User: The target is a tetratricopeptide repeat protein from Bacillaceae.

Target sequence: MNRYEESYHLYDEGMVRFENGDYPSSLNCFLKSCELNEHFKTYSRIGECLTKLGKQNESVTYMKKAFELNPNNDKVSLQYSEALIMSGNIIRAREILIRLIDRNSSYKPAKIVLDKISRLNK

Starting binder: MFEDLSPEERQRRIQRIADDIVARREDPSPERKRELRELLRAQYGEDGEDILIRILVEAYYSKLDPDDQDKFRLPQ

Here is the predicted structure of the unmutated complex.
Amino acid sequence: MNRYEESYHLYDEGMVRFENGDYPSSLNCFLKSCELNEHFKTYSRIGECLTKLGKQNESVTYMKKAFELNPNNDKVSLQYSEALIMSGNIIRAREILIRLIDRNSSYKPAKIVLDKISRLNK
Amino acid sequence: MFEDLSPEERQRRIQRIADDIVARREDPSPERKRELRELLRAQYGEDGEDILIRILVEAYYSKLDPDDQDKFRLPQ
Repeated sequence: MNRYEESYHLYDEGMVRFENGDYPSSLNCFLKSCELNEHFKTYSRIGECLTKLGKQNESVTYMKKAFELNPNNDKVSLQYSEALIMSGNIIRAREILIRLIDRNSSYKPAKIVLDKISRLNK
Repeated sequence: MFEDLSPEERQRRIQRIADDIVARREDPSPERKRELRELLRAQYGEDGEDILIRILVEAYYSKLDPDDQDKFRLPQ
């Protein structure tokens, strides 16, 4: 089997286990998938699993990797900004959210998050 | 036939077909695969088959994450 095909099958299995709430097994599938084919979507999924497992510091690291591979992806930008907020880096999160809204002014989740952190500045 | 196109024209046509396949999130027809395979071979030689598989895999990733608005990025 070509490594790209194997990586996709592992990603798909990871998704099934994630939807079933088996986050340790899901994480393992995504890690193996990413070893065969580095992909920003897989980094996001790893970050999601780590957040579910309470490993927020590791989650931020993988959300950063996803963002760096595809900084103009709206969902990835939002996920990384949310991870930054949870780790206390409000300044960087705001920068990402403002750029996201500038390129896609209809993406309401980013506006909601930006409004929330603006209130935190008081 | 495709060898008569400039490398720039081949890359633009490959990118257009790849973007369409990824956007449809489905396995393309055998004829569509054959056309893309021939273009990729003309442009990338032996590497063309790996690139074809990557395009197909990207379409399946997009099927699993339909909210993403990504395009396949051709090798330079």

All structures and outcomes discussed here are computed predictions, not measurements.

The first trial makes two swaps in the binder's third helix, D50M and E58W. D50 hydrogen-bonds to target N2 and rests on Y4, while E58 hydrogen-bonds to and lies against target H39. Would you expect a stronger or weaker binder?

Advisor: Far weaker, by prediction. No reliable bound arrangement emerges, so there are no new contacts to read. Trading two hydrogen-bonding carboxylates for hydrophobic groups may be the cause, but neither swap can be singled out. The starting design remains the parent, the best so far, on which each trial builds.

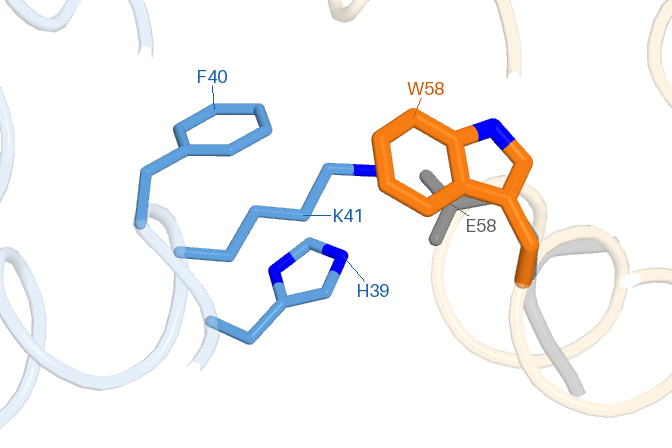
E58W laid onto the earlier design's pose near target H39, F40 and K41, with the old side chain gray, the new one orange and target residues blue. Only one of the repeated predictions is pictured each time, with dashes for its possible hydrogen bonds; the text follows the consensus of the predictions, so the two can differ.

User: Binder loop residue D68 forms a salt bridge with target K41. If the binder carried D68P, would predicted binding get stronger?

Advisor: Yes, it would, and this becomes the parent. P68 has no lasting target contact, but binder D65 gains packing on target Y11 and a backbone hydrogen bond to K41, and binder D67 bonds to target N73. Binder D70 leaves target F40. Proline probably stiffens the loop in a shape that serves its neighbors.

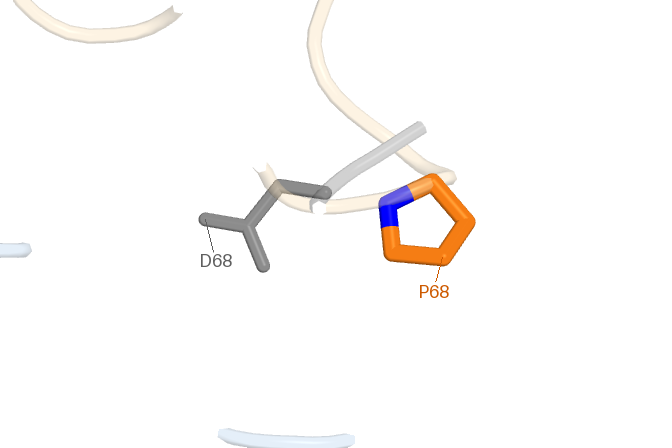
D68P, with the old binder laid onto the new pose and no target residue near enough to draw.

User: Binder I53, in helix 3, leans on target Y4. Is the I53F variant modelled as stronger than the parent, or weaker?

Advisor: Neither; it is modelled as about equivalent, so the parent stays. F53 still meets target Y4, and binder V57 picks up target Y8. The ring seems to offer little beyond what isoleucine supplies.

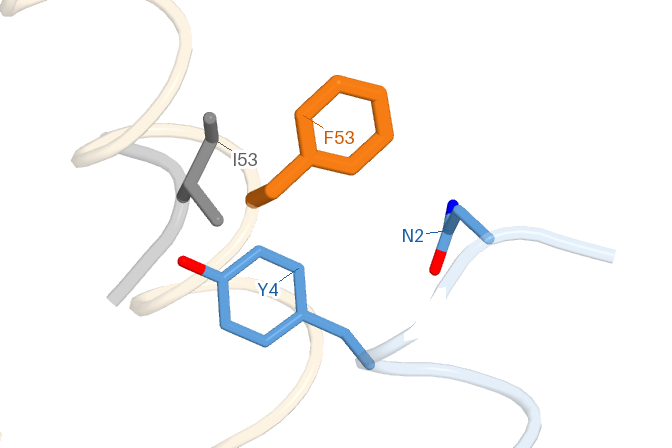
I53F beside target N2 and Y4.

User: Binder E46, also in helix 3, has no consistent target contact. Classify the predicted effect of E46D on binding as increased, decreased or unchanged.

Advisor: Essentially unchanged, and the swap is dropped. D46 also stays clear of the target, so shortening the side chain while keeping its charge presumably matters little.

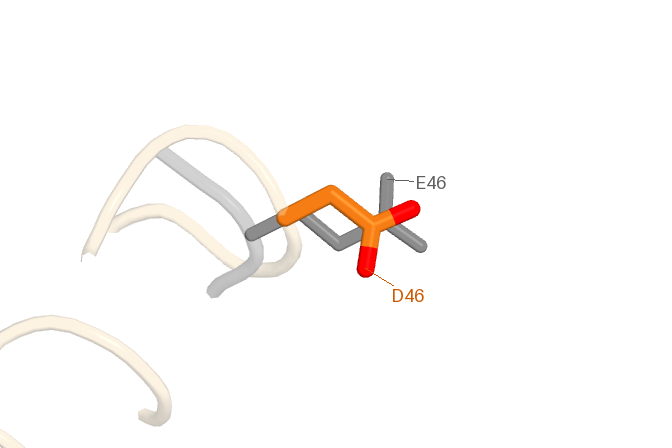
E46D, with no target residue close enough to show.

User: Next come I53Q and E58W, where binder I53 touches target Y4 and binder E58 hydrogen-bonds to target H39. Would you predict a stronger or weaker binder?

Advisor: Neither; the prediction is comparable to the parent, which stays. Q53 keeps target Y4 and hydrogen-bonds to N2. W58 loses its hydrogen bond but lies against target H39 and F40. Binder V57 also reaches target Y8, and binder Y61 bonds to target S33. These gains may offset the loss. Since tryptophan is tolerated here, D50M looks the likelier problem in the first trial.

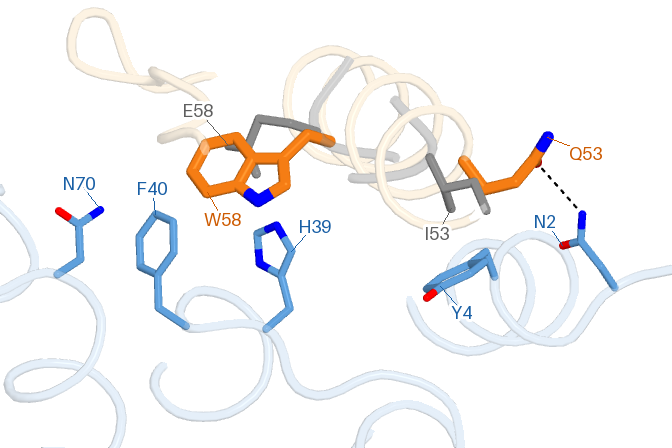
E58W and I53Q with target N2, Y4, H39, F40 and N70.

User: Take those same binder residues, I53 on target Y4 and E58 on target H39. With I53M and E58I, would computed binding get stronger?

Advisor: No, it is computed to weaken sharply, and the parent stands. M53 still touches target Y4, but I58 has no stable partner. Losing target H39 with nothing in return is the likely cause, though the swaps are not separated.

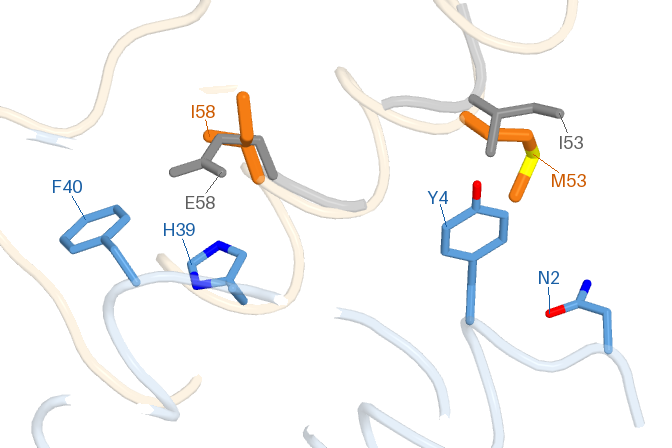
I53M and E58I with target N2, Y4, H39 and F40.

User: Binder Y61, in helix 3, hydrogen-bonds to target S7 amid Y8, Y11 and H39. Binder loop residue D65 bonds to target Y11, touches M15, has a backbone hydrogen bond with K41 and forms a salt bridge with R45. Is Y61F with D65E predicted to be stronger than the parent, or weaker?

Advisor: Weaker in the prediction, so neither is kept. F61 retains its aromatic neighbors but lacks the hydroxyl for target S7. E65 keeps the polar links and adds a salt bridge to target K75, but leaves M15. Binder R73 bonds to the backbone of target L69. The missing hydroxyl, the longer acid's fit, or both could outweigh those additions.

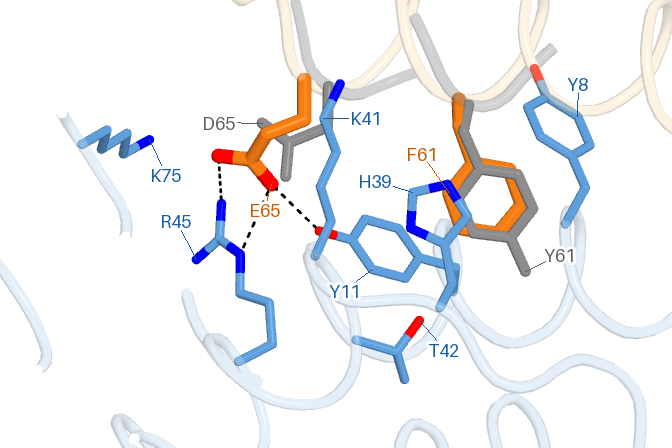
Y61F and D65E among target Y8, Y11, H39, K41, T42, R45 and K75.

User: Binder V22, in helix 1, has no regular target contact, while binder D65 engages target Y11, M15, K41 and R45. Is expected binding increased, decreased or unchanged by V22A with D65S?

Advisor: Expected binding is decreased, and the parent is retained. S65 hydrogen-bonds to target Y11 and R45 and keeps the backbone link with K41, but the salt bridge and M15 contact disappear. Neutral serine is probably a poorer partner for arginine, although V22A might also affect the binder's fold.

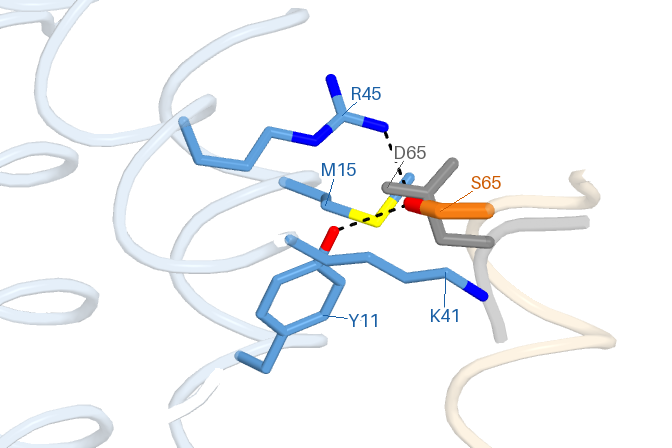
D65S with target Y11, M15, K41 and R45.

User: In binder helix 3, V57 sits against target Y4, and Y60 against target Y8. If V57A and Y60E were made, would you expect a stronger or weaker binder?

Advisor: Stronger, as modelled, and both swaps enter the parent. A57 now meets target Y8 instead of Y4, and E60 stays on that same Y8. A small alanine may let the helix settle better, but the contacts do not clearly explain the gain or show which swap earns it.

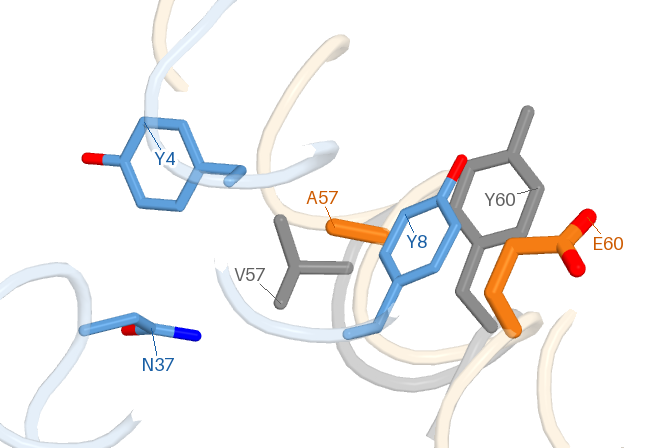
V57A and Y60E near target Y4, Y8 and N37.

User: Binder R54, in helix 3, lies on target Y4, and binder loop residue R73 only grazes target L69 and N70. Would R54W with R73Q strengthen predicted binding?

Advisor: No, predicted binding weakens instead, so both are discarded. W54 still contacts target Y4, Q73 has no lasting partner, and binder E58 loses its packing against target H39. The bulky ring may nudge the helix, or removing two positive charges may matter.

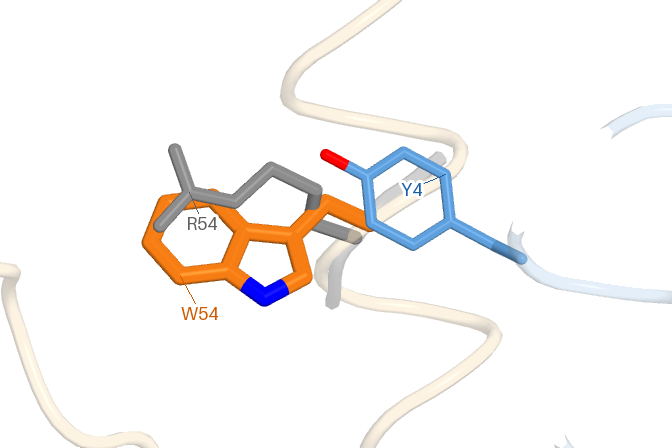
R54W next to target Y4.

User: Binder E58 hydrogen-bonds to target H39, and binder L64, at the end of helix 3, touches target Y8 and D12. Which better describes the prediction for E58S with L64T, stronger or weaker?

Advisor: A much weaker predicted binder, leaving the parent in place. S58 hardly reaches target H39. T64 leaves target Y8, contacts Y11, D12 and M15, and hydrogen-bonds to D12, while binder R73 bonds to the backbone of target L69. As with E58I, letting go of target H39 is a plausible cause, though losing leucine may contribute.

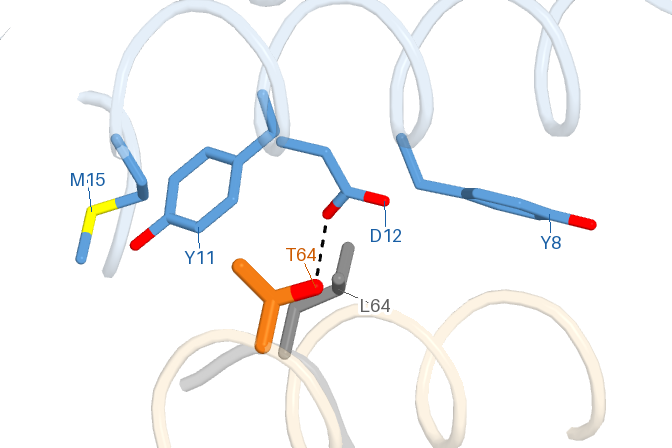
L64T with target Y8, Y11, D12 and M15.

User: Binder I53 rests on target Y4, and binder loop residue D67 hydrogen-bonds to target N73. Classify computed binding with I53M and D67N as increased, decreased or unchanged.

Advisor: Computed binding is increased, making this the parent. M53 spans target N2 and Y4, and N67 keeps the bond to target N73. Binder Q69 trades a hydrogen bond to target D74 for one to the N72 backbone, and settles against N73. Methionine's reach could help, as could removing a negative charge near target D74. The result also suggests that E58I was the harmful partner of I53M earlier.

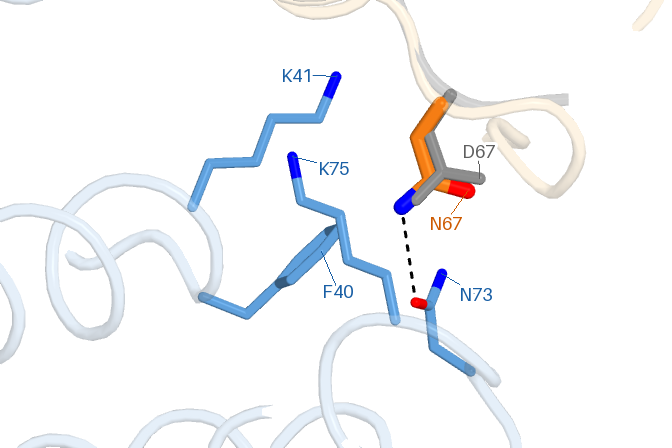
D67N near target F40, K41, N73 and K75.

User: Binder E60 touches target Y8, and binder D65 still holds target Y11, M15, K41 and R45. With E60K and D65P, would you call the modelled binder stronger or weaker?

Advisor: Far weaker in the model, so the parent stays. Neither new residue keeps a stable target contact, and the binder shifts. Its Y61 loses the bond to target S7, and its L64 leaves target Y8 and D12. New salt bridges join binder D50 to target R3 and binder K63 to target D12, and binder A57 meets target Y4. Proline has neither a carboxylate nor a backbone NH, so dismantling the D65 network is the likely cause, though E60K may share the blame.

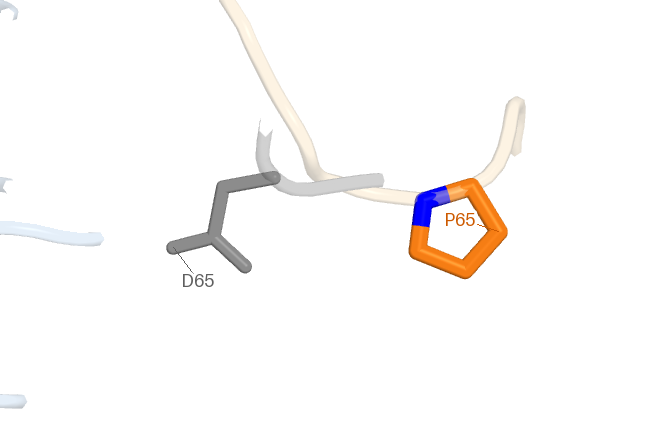
D65P, with the old binder laid onto the new pose and no target residue within drawing range.

User: Binder M53 lies across target N2 and Y4. If the binder carried M53H, would you expect binding to get stronger?

Advisor: No, it is expected to stay about the same, and M53 is kept. H53 touches the same target residues. As the phenylalanine and glutamine variants suggest, this position seems to accept varied side chains that reach target Y4.

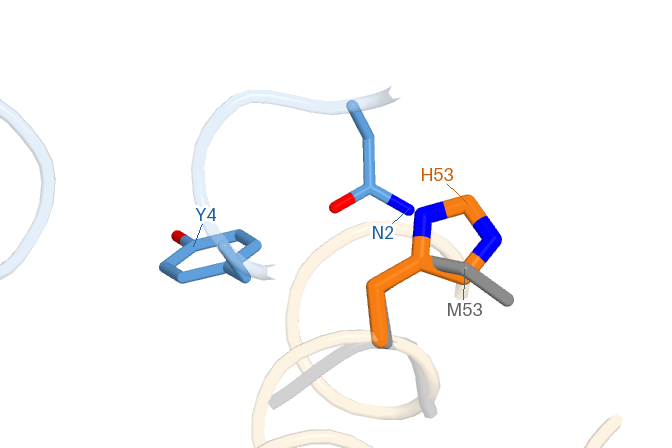
M53H beside target N2 and Y4.

User: Binder E60 leans against target Y8. Is the E60F variant predicted to be stronger than the parent, or weaker?

Advisor: Neither; predicted binding is about equal, so E60 remains. F60 also rests on target Y8, and binder A57 adds contact with target Y4. Acid and ring appear to serve similarly here, hinting that V57A mattered more than Y60E.

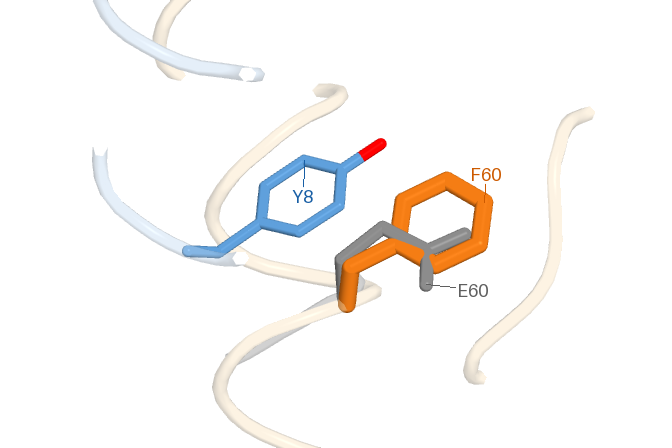
E60F next to target Y8.

User: Binder R54 lies along target Y4. Does R54D leave modelled binding increased, decreased or unchanged?

Advisor: Modelled binding is decreased, and R54 stays. D54 still touches target Y4, as binder A57 now does, but binder D50 loses its hydrogen bond and packing there. Binder Q69 switches its bond from the target's N72 backbone to D74. A new acid one helical turn from binder D50 may repel it out of position.

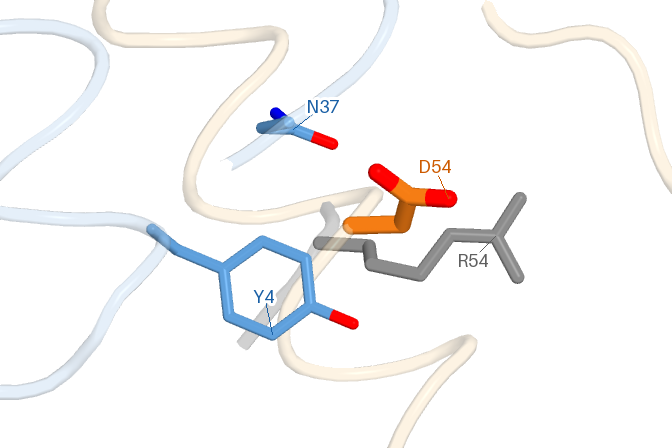
R54D with target Y4 and N37.

User: Which design is best overall?

Advisor: The last parent, carrying I53M, V57A, Y60E, D67N and D68P. It is predicted to bind far better than the start, with a confidently modelled interface.

Final binder: MFEDLSPEERQRRIQRIADDIVARREDPSPERKRELRELLRAQYGEDGEDILMRILAEAEYSKLDPNPQDKFRLPQ

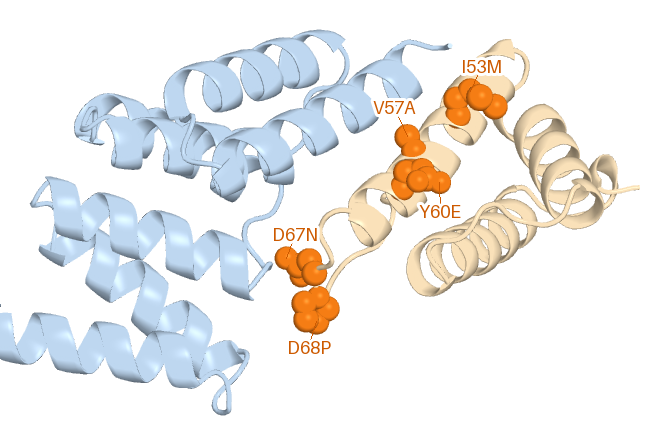
The whole final complex, with the target pale blue, the binder pale orange and side chains that differ from the start as orange spheres.

User: What does this target want from a binder?

Advisor: The predictions favor a helix laid across target Y4, Y8, Y11 and H39, followed by a polar loop, though paired swaps make several preferences tentative. On the binder helix, they favor D50 and R54 against target Y4, a small A57 and a hydrophobic L64 by target Y8, and Y61 with its hydroxyl on target S7. Binder position 58 appears to need a hold on target H39, through glutamate's hydrogen bond or perhaps a large ring. Positions 53 and 60 are more permissive.

In the binder loop, they favor D65 as a short acid joining target Y11, K41 and R45, and proline at 68. Binder N67 and Q69 supply hydrogen bonds around target N72 to D74, and binder D70 pairs with target K41. They argue against losing the acid at binder position 50, putting aspartate or possibly tryptophan at 54, placing isoleucine or serine at 58, removing the hydroxyl at 61, and replacing D65.